Engineer: The target is an AcrR family transcriptional regulator from Actinomycetes: MSSADRRKNAMTATKPTMPSRRPNRAGLEARQRIMEAAVRLFAENGYHGTGIEMVSGETGIGRGALYHHIGSKENLLFEICHHRMSDLLERSRRIVATDAGAEVRFRELMRATVRNLAENTSEWVVTFQEFKALTGRRKTVIQEAREQYEEIVDRLLREGAETGEFARLDPLVTKAVLGLYNYSYAWLRPDGERTPEEVADLFTDALLAGISSGSVPPSSAK

The starting binder is a nanobody: EVQLVESGGGLVQAGGSLRLSCAASGFTFSIIFMTWYRQAPGKEREWVAAIVGGGLTGYADSVKGRFTISRDNSKNTVYLQMNSLKPEDTAVYYCNVEPLGLSSPGGDYWGQGTQVTVSS

Co-folded model of the target and the binder:
Amino acid sequence: MSSADRRKNAMTATKPTMPSRRPNRAGLEARQRIMEAAVRLFAENGYHGTGIEMVSGETGIGRGALYHHIGSKENLLFEICHHRMSDLLERSRRIVATDAGAEVRFRELMRATVRNLAENTSEWVVTFQEFKALTGRRKTVIQEAREQYEEIVDRLLREGAETGEFARLDPLVTKAVLGLYNYSYAWLRPDGERTPEEVADLFTDALLAGISSGSVPPSSAK
Amino acid sequence: EVQLVESGGGLVQAGGSLRLSCAASGFTFSIIFMTWYRQAPGKEREWVAAIVGGGLTGYADSVKGRFTISRDNSKNTVYLQMNSLKPEDTAVYYCNVEPLGLSSPGGDYWGQGTQVTVSS
């Protein structure tokens, strides 16, 4: 191992300094175009159904230059998923850090989540449906980011139960909650009659009313 | 020039703790992955913990809950806190950096490794 490490270090020492210190504007714009094209193509054709030549054709960037920007097709998928999860987590953490009560914070978190899903539909299609094509550490990082979001939601539900704002909730309810809100990426339309916030509030009203206490009385009994 | 130097390895009793450090020099670029790998004698190198530039982390199942990866940007250093160590954690631990969006023959940057030995 140390001789391989010495060769790796020598290889690094003889390579040109990476332009990481000052990426030029054209390179950053090219990367953005690549990301946008990949999101559309992965969402439409699936990860495995999208060849790098399709991204090259969509962007007008040759294969060699394309690989220089992204490293690999898998890395491109990872960056899409990572961007979506990082943005969601960052916004979620700011909301839950406020001094409002647990119900207020939960409602705002769900509104923000559904808004995020509606505004970034293709990216969320890729993130939910194609992330399993990731392998190794890339897949694990995205899985754990999803678990971190689940923990944020679970903590709010537990806090509200402790303050009496919510009824006691089984930890499995957190998974059901995530399924309810997150699946909206599959059917929510940006041009629908209800805003993302209205959809989130409808789901939250149903959830907080509780299944046992908030069940609609059987209308057939009338 | 990018250099990665691991430290903090040593001999420890089962159940004990160690903190590994990976000091990076020449780091003026975004890094997509900073990863700790390990390799036990006669076994394949395996990743154990990773952290990306946005702060997201990932852990191999064998170390989840016991190991914590972190970074200190002011010191250009990545840490691996290893708690509840087991004899099967005995290995040479390597720091790895995968640069954002750049590939070269030979791939990532690697450190020289630091030995961790957990006695039963």
């Amino acid at each position: 191992m140390s001789s391989a490490d010495r060769r790796k270090n020598a290889m690094t020492a003889t390579k040109p300094t990476m332009p990481s210190r000052r990426p030029n504007r054209a390179g950053l714009e090219a990367r953005q175009r690549i990301m946008e094209a990949a999101v559309r193509l992965f969402a439409e054709n699936g990860y495995h159904g999208t060849g790098i030549e399709m991204v090259s054709g969509e962007t007008g960037i040759g294969r060699g230059a394309l690989y220089h920007h992204i490293g690999s097709k898998e890395n491109l998928l990872f960056e899409i998923c990572h961007h979506r999860m990082s943005d969601l987590l960052e916004r979620s953490r700011r909301i839950v850090a406020t001094d409002a009560g647990a119900e207020v914070r939960f409602r705002e978190l769900m509104r923000a989540t559904v808004r995020n899903l509606a505004e970034n539909t293709s990216e969320w299609v890729v993130t939910f449906q194609e992330f399993k094509a990731l392998t190794g550490r890339r897949k694990t990082v995205i899985q754990e980011a999803r678990e971190q979001y689940e923990e944020i939601v679970d903590r709010l539900l537990r806090e509200g139960a402790e303050t009496g704002e919510f009824a006691r909730l089984d930890p499995l309810v957190t998974k059901a909650v995530l399924g309810l809100y997150n699946y909206s990426y599959a059917w929510l339309r940006p041009d629908g009659e209800r805003t993302p916030e209205e959809v989130a509030d409808l789901f939250t009203d149903a959830l907080l009313a509780g299944i046992s206490s908030g069940s609609v009385p059987p209308s057939s009994a009338k | 020039e990018v250099q990665l130097v691991e430290s903090g390895g040593g001999l420890v009793q089962a159940g004990g703790s160690l903190r590994l450090s990976c000091a990076a020099s020449g780091f003026t670029f975004s890094i997509i992955f900073m990863t700790w790998y390990r390799q036990a004698p006669g076994k394949e190198r395996e990743w154990v913990a990773a952290i990306v530039g946005g702060g997201l982390t990932g852990y191999a199942d064998s170390v989840k809950g016991r190991f914590t990866i972190s970074r200190d940007n002011s010191k250009n250093t990545v840490y691996l806190q290893m708690n509840s160590l087991k004899p099967e954690d005995t290995a040479v631990y390597y720091c790895n950096v995968e640069p954002l969006g750049l590939s070269s023959p030979g791939g990532d940057y690697w450190g020289q490794g630091t030995q961790v030995t957990v006695s039963s």

Where do they meet?

Analyst: All structures and binding effects here are computed predictions, with no experimental measurements behind them. Numbering is sequential along each chain, not by an antibody scheme. The site centres on target R137, which hydrogen-bonds to binder T35 and Y37 and lies against binder F33, W47 and A50. Binder E98 forms salt bridges with target R137 and R138. Nearby, the CDR2 loop covers target F78, H82, V141 and A145, while CDR3 reaches target M18 and H68.

Engineer: What does the binder replacement D108V do?

Analyst: It is predicted to be tolerated, with binding about unchanged. This CDR3 aspartate only grazes target R137, and valine makes no lasting contact. The pose shifts and binder L100 meets target E79, but the starting sequence remains the working design.

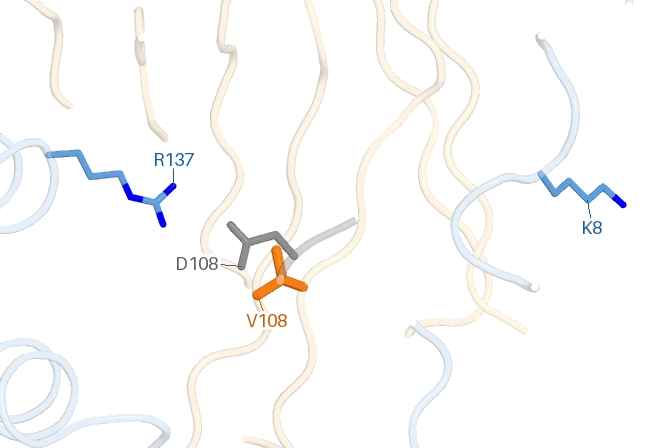
D108V near target K8 and R137, with the old side chain gray, the new one orange and target residues blue. The close-ups each come from a single predicted structure, whose polar contacts are dashed; the text counts only contacts that most of the models share.

Engineer: And L56I, in CDR2?

Analyst: That mutant is predicted to bind worse. Leucine rests against target H82, V141 and A145, whereas isoleucine yields no reliable pose. Branching closer to the backbone may fit this surface poorly, so leucine stays.

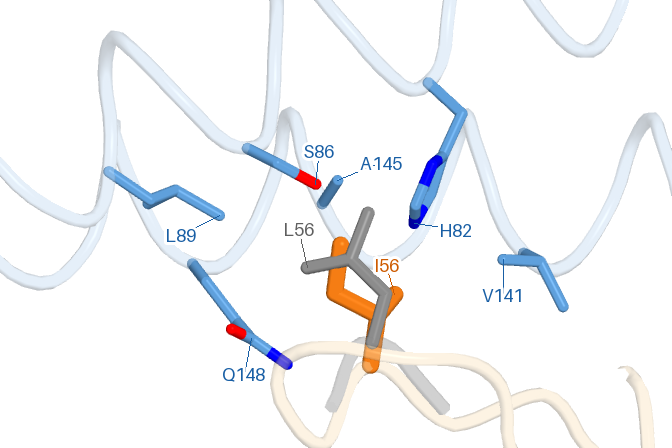
L56I beside target H82, V141 and A145.

Engineer: How about F33L, L56S, G101L and G106S together?

Analyst: They are predicted to diminish binding greatly and are dropped. Binder F33, in CDR1, lies against target F78, R137 and R138, and L56 covers the neighbouring patch, while the two CDR3 glycines make little or no contact. The mutant cannot be placed with confidence. Lost hydrophobic packing is plausible, but no single replacement can be blamed.

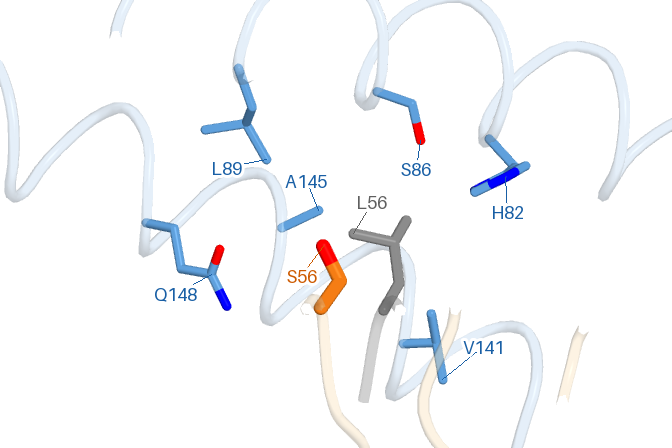
L56S with target H82, V141 and A145.

Engineer: What if F33L is paired with L56M?

Analyst: The pair is predicted to be damaging and is not kept. The aromatic ring against target F78 and the leucine against target H82 change at once, and no dependable pose emerges to separate their effects.

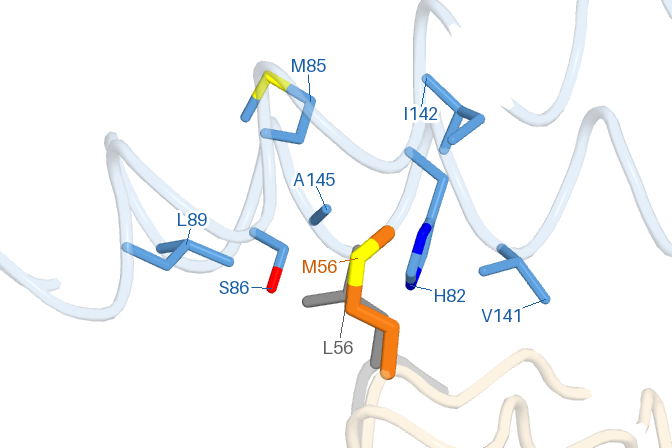
L56M among target H82, M85, S86, V141 and A145.

Engineer: What about T57I alone?

Analyst: It is predicted to bind worse, so threonine stays. That CDR2 residue only brushes target V141, E144 and Q148, yet the mutant has no convincing pose. Such light contacts do not explain the loss.

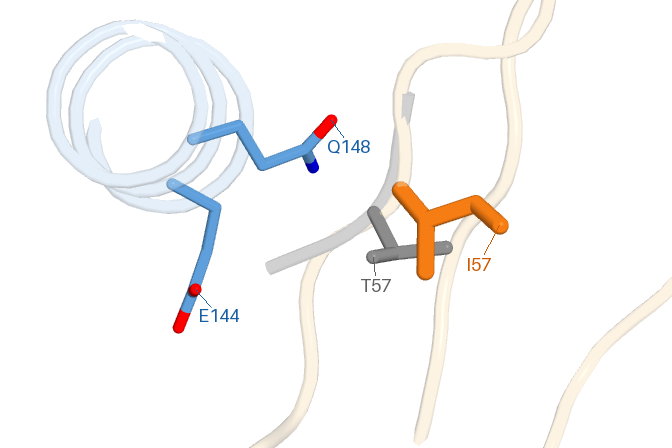
T57I near target E144 and Q148.

Engineer: How do F29Y and G101I fare?

Analyst: Together they are predicted to boost binding, and both enter the working design. In CDR1, position 29 trades a faint contact with target S20 for one with P23. In CDR3, glycine skims target R31 and Y67 through G71, while isoleucine has no stable partner. The pose shifts, bringing binder Y109 against target P16, so the benefit may be indirect and cannot be assigned to either replacement.

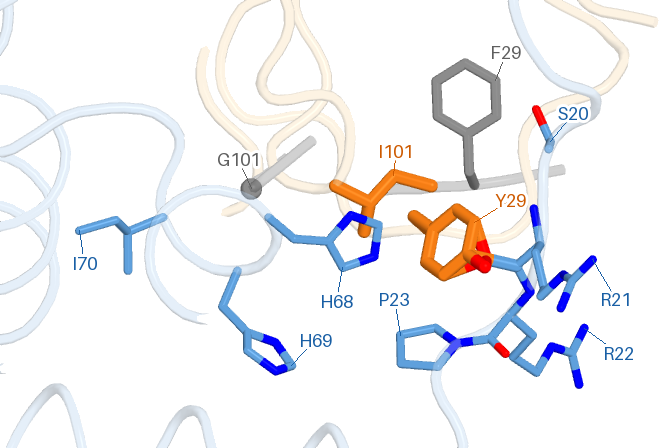
G101I and F29Y with target S20 through P23 and H68 through I70.

Engineer: What happens with T35Y?

Analyst: This mutant is predicted to bind far worse and is discarded. Binder T35 sits against target R137, and tyrosine leaves no trustworthy pose. A large ring probably crowds an arginine already enclosed by binder side chains.

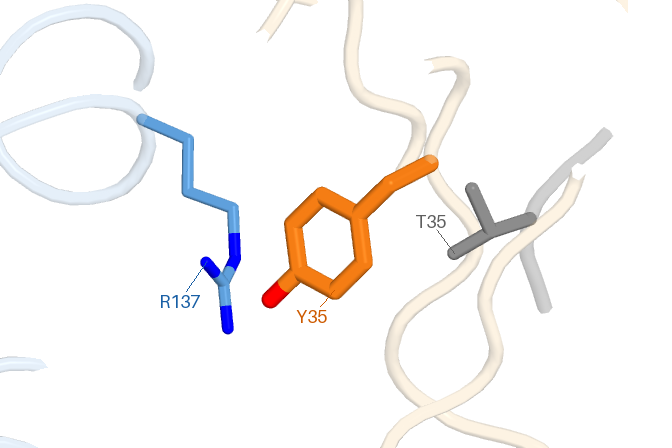
T35Y beside target R137.

Engineer: And Y29N, F33M, T35H and T57V as a set?

Analyst: The set is predicted to be severely damaging, so none carries forward. Binder Y29 and T57 touch the target only lightly, but F33 and T35 both press on target R137. Disturbing that cluster is a likely cause, though without a credible pose or separate mutants it remains an inference.

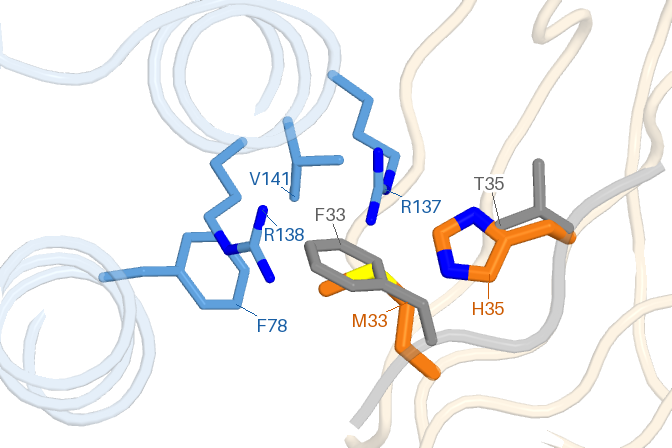
F33M and T35H with target F78, R137, R138 and V141.

Engineer: What does Y59N do in CDR2?

Analyst: It is predicted to be tolerated, without a gain, so tyrosine stays. Both residues make a backbone hydrogen bond to target E144, which may be why the side chain matters little. The pose shifts, and binder K64 loses its salt bridge with target E147 at no evident net cost.

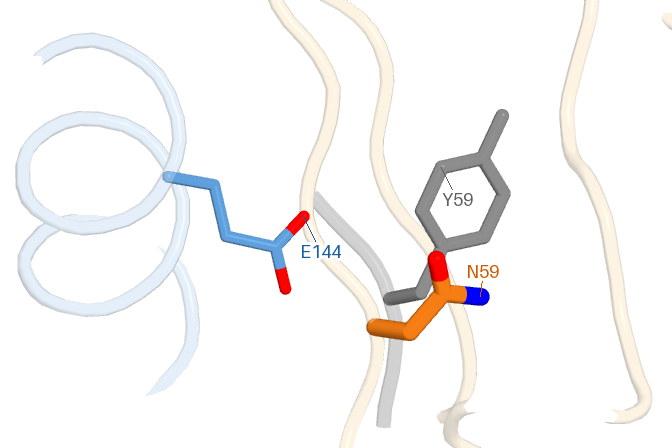
Y59N next to target E144.

Engineer: And S104G, in CDR3?

Analyst: It is predicted to boost binding greatly and joins the working design. Serine has no persistent contact at this stage, and glycine only grazes target R31 and H69. However, binder I101 now settles against target M35, while binder Y109 leaves target P16. Glycine's small size and backbone freedom may let the loop seat more closely.

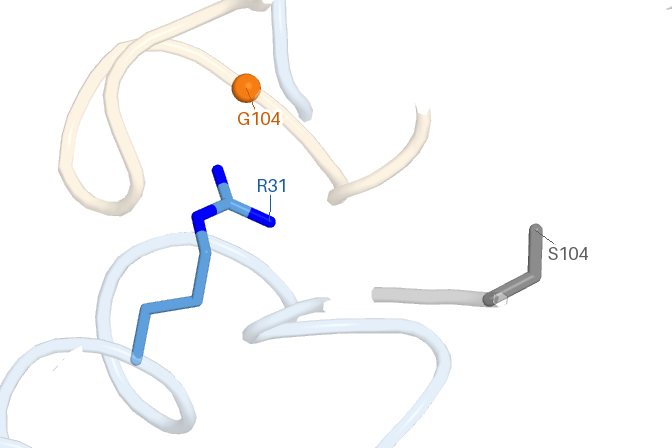
S104G near target R31, with the old binder laid onto the new pose.

Engineer: What comes of T57M with E98F?

Analyst: The mutant is predicted to bind much worse and is set aside. Binder T57 merely skims target V141 and E144, but E98 pairs its negative charge with target R137 and R138. Phenylalanine cannot make those salt bridges, which probably explains the lack of a reliable pose, although T57M may contribute.

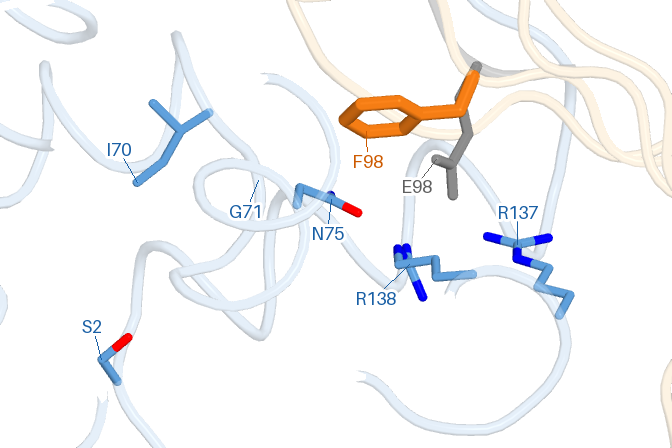
E98F with target N75, R137 and R138.

Engineer: What about L56M by itself?

Analyst: It is predicted to be advantageous and is kept. Methionine retains leucine's contacts with target H82, V141 and A145 and adds M85 and S86. Its longer, flexible chain seems to reach further across these helices. That casts suspicion on F33L in the earlier pairing, though the working design has changed in between.

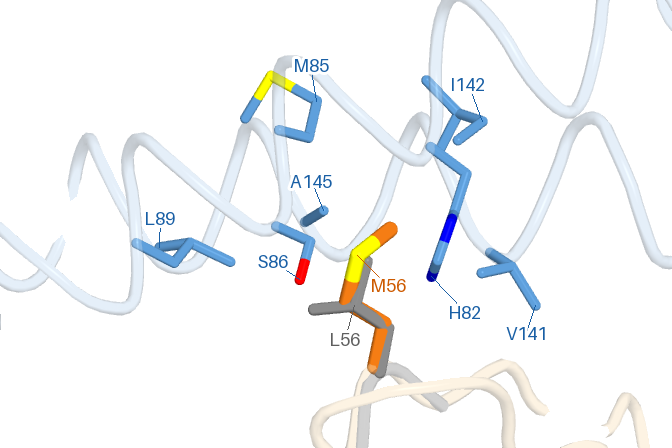
L56M among target H82, M85, S86, V141 and A145.

Engineer: How does the combination of G55R, T57I, G106A and D108E do?

Analyst: It is predicted to bind better and becomes the working design. Binder A106 keeps glycine's backbone-to-backbone hydrogen bond with target H68, adds another with H69 and leans on I70. Binder positions 55 and 108 start without steady contacts. Now R55 sits near the like charge of target R93, and E108 brushes target P16. Binder position 57 stays peripheral.

Elsewhere, binder F33, Y59 and L100 lose contacts with target V141, E144 and E79, respectively. The added backbone pairing may outweigh these costs, but no replacement is isolated, and T57I alone is predicted to be damaging in the starting design.

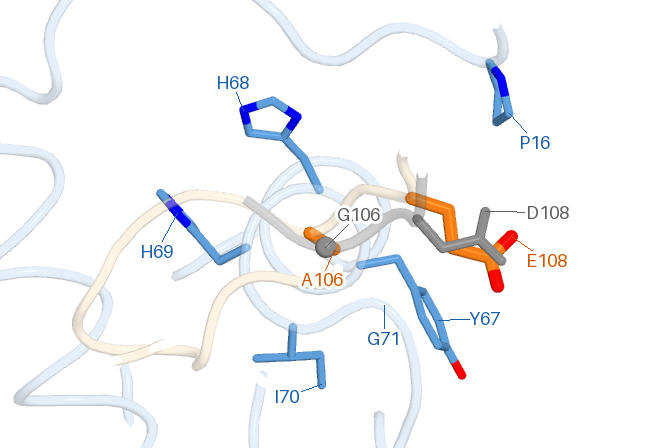
G106A and D108E with target P16, H68, H69 and I70.

Engineer: What follows from R55I?

Analyst: Binding is predicted to stay about the same, so arginine remains. Isoleucine removes the positive charge near target R93 and rests on target S86 and E90. Binder M56 gains target I142, while binder Y109 loses target M18. These changes may cancel, or the repulsion may simply be mild.

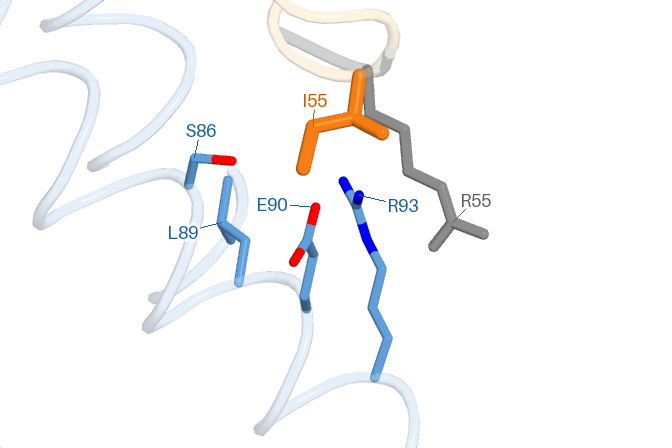
R55I near target S86, L89, E90 and R93.

Engineer: And G58A, P99A, I101L and A106S together?

Analyst: They are predicted to diminish binding and are not adopted. Binder A58 sits more firmly on target T140 and V141 than glycine does, but A99 gives up proline's contact with target M18. Binder L101 keeps isoleucine's backbone hydrogen bonds to target R31 and E79 and gains H69, yet loses packing against N75, L76 and E79. Binder S106 touches target H69 without alanine's backbone pairing. Despite some new contacts elsewhere, CDR3 seems less well anchored, with no single cause established.

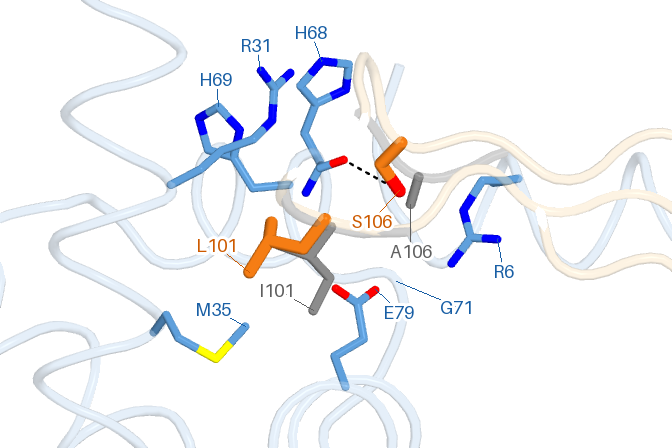
I101L and A106S with target R31, M35, H68, H69 and E79.

Engineer: What does T35P do?

Analyst: It is predicted to be highly damaging, so threonine stays. Proline still lies against target R137, and binder T28 gains target R22, but binder A106 loses its backbone bond with target H69. Proline restricts the backbone and lacks an amide hydrogen, so it may distort the strand supporting the binding surface.

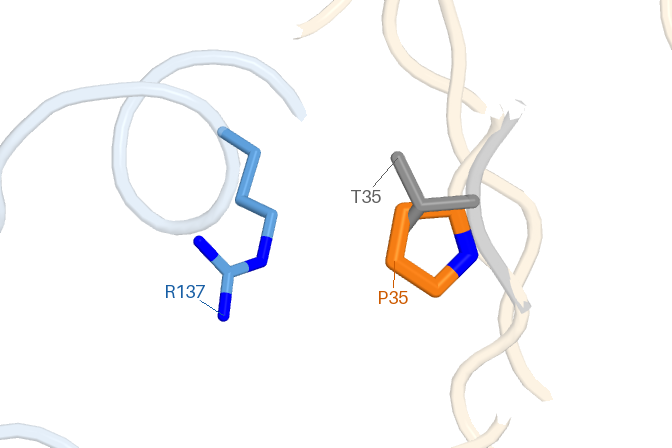
T35P beside target R137.

Engineer: How about T35A with G104V?

Analyst: This mutant is predicted to bind far worse and is rejected. Alanine shortens the side chain against target R137, while valine adds bulk where glycine skims target R31 and H69. No dependable pose results, and either replacement could be responsible.

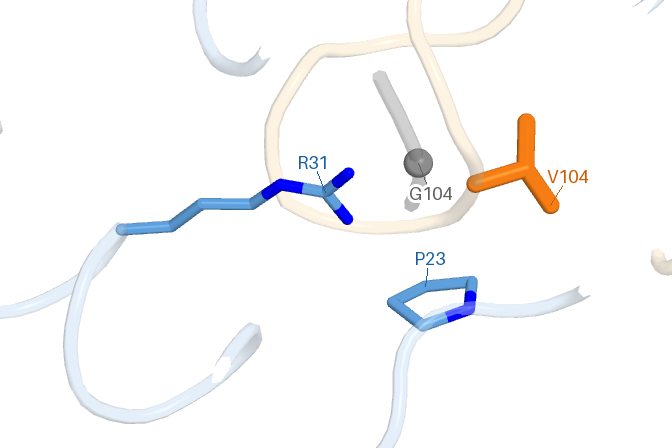
G104V near target P23 and R31.

Engineer: Which design comes out best overall?

Analyst: The working design carrying F29Y, G55R, L56M, T57I, G101I, S104G, G106A and D108E. It is predicted to bind far better than the start, with a confidently modelled interface. Its sequence is: EVQLVESGGGLVQAGGSLRLSCAASGFTYSIIFMTWYRQAPGKEREWVAAIVGGRMIGYADSVKGRFTISRDNSKNTVYLQMNSLKPEDTAVYYCNVEPLILSGPAGEYWGQGTQVTVSS

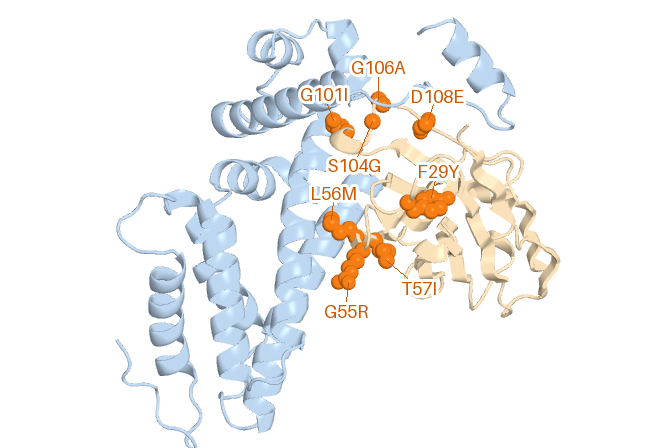
The whole final complex, with the target pale blue, the binder pale orange and side chains that differ from the start as orange spheres.

Engineer: So what does this target want from a binder?

Analyst: The predictions favor enclosing target R137 with the binder's aromatic F33, Y37 and W47, a compact threonine at 35, and an acidic E98 that also pairs with target R138. At binder position 56 they favor methionine, whose flexible hydrophobic chain spans target H82, M85, S86, V141 and A145.

In CDR3 they favor glycine at 104, in a loop that lays hydrophobic I101 and L102 against target R31 and M35 and pairs the backbone of A106 with target H68 and H69. Binder positions 55, 59 and 108 appear more forgiving. The predictions argue against tyrosine or proline at binder position 35 and isoleucine at 56. Less directly, from combined replacements, they also argue against losing the ring at 33, removing the charge at 98 or adding bulk at 104.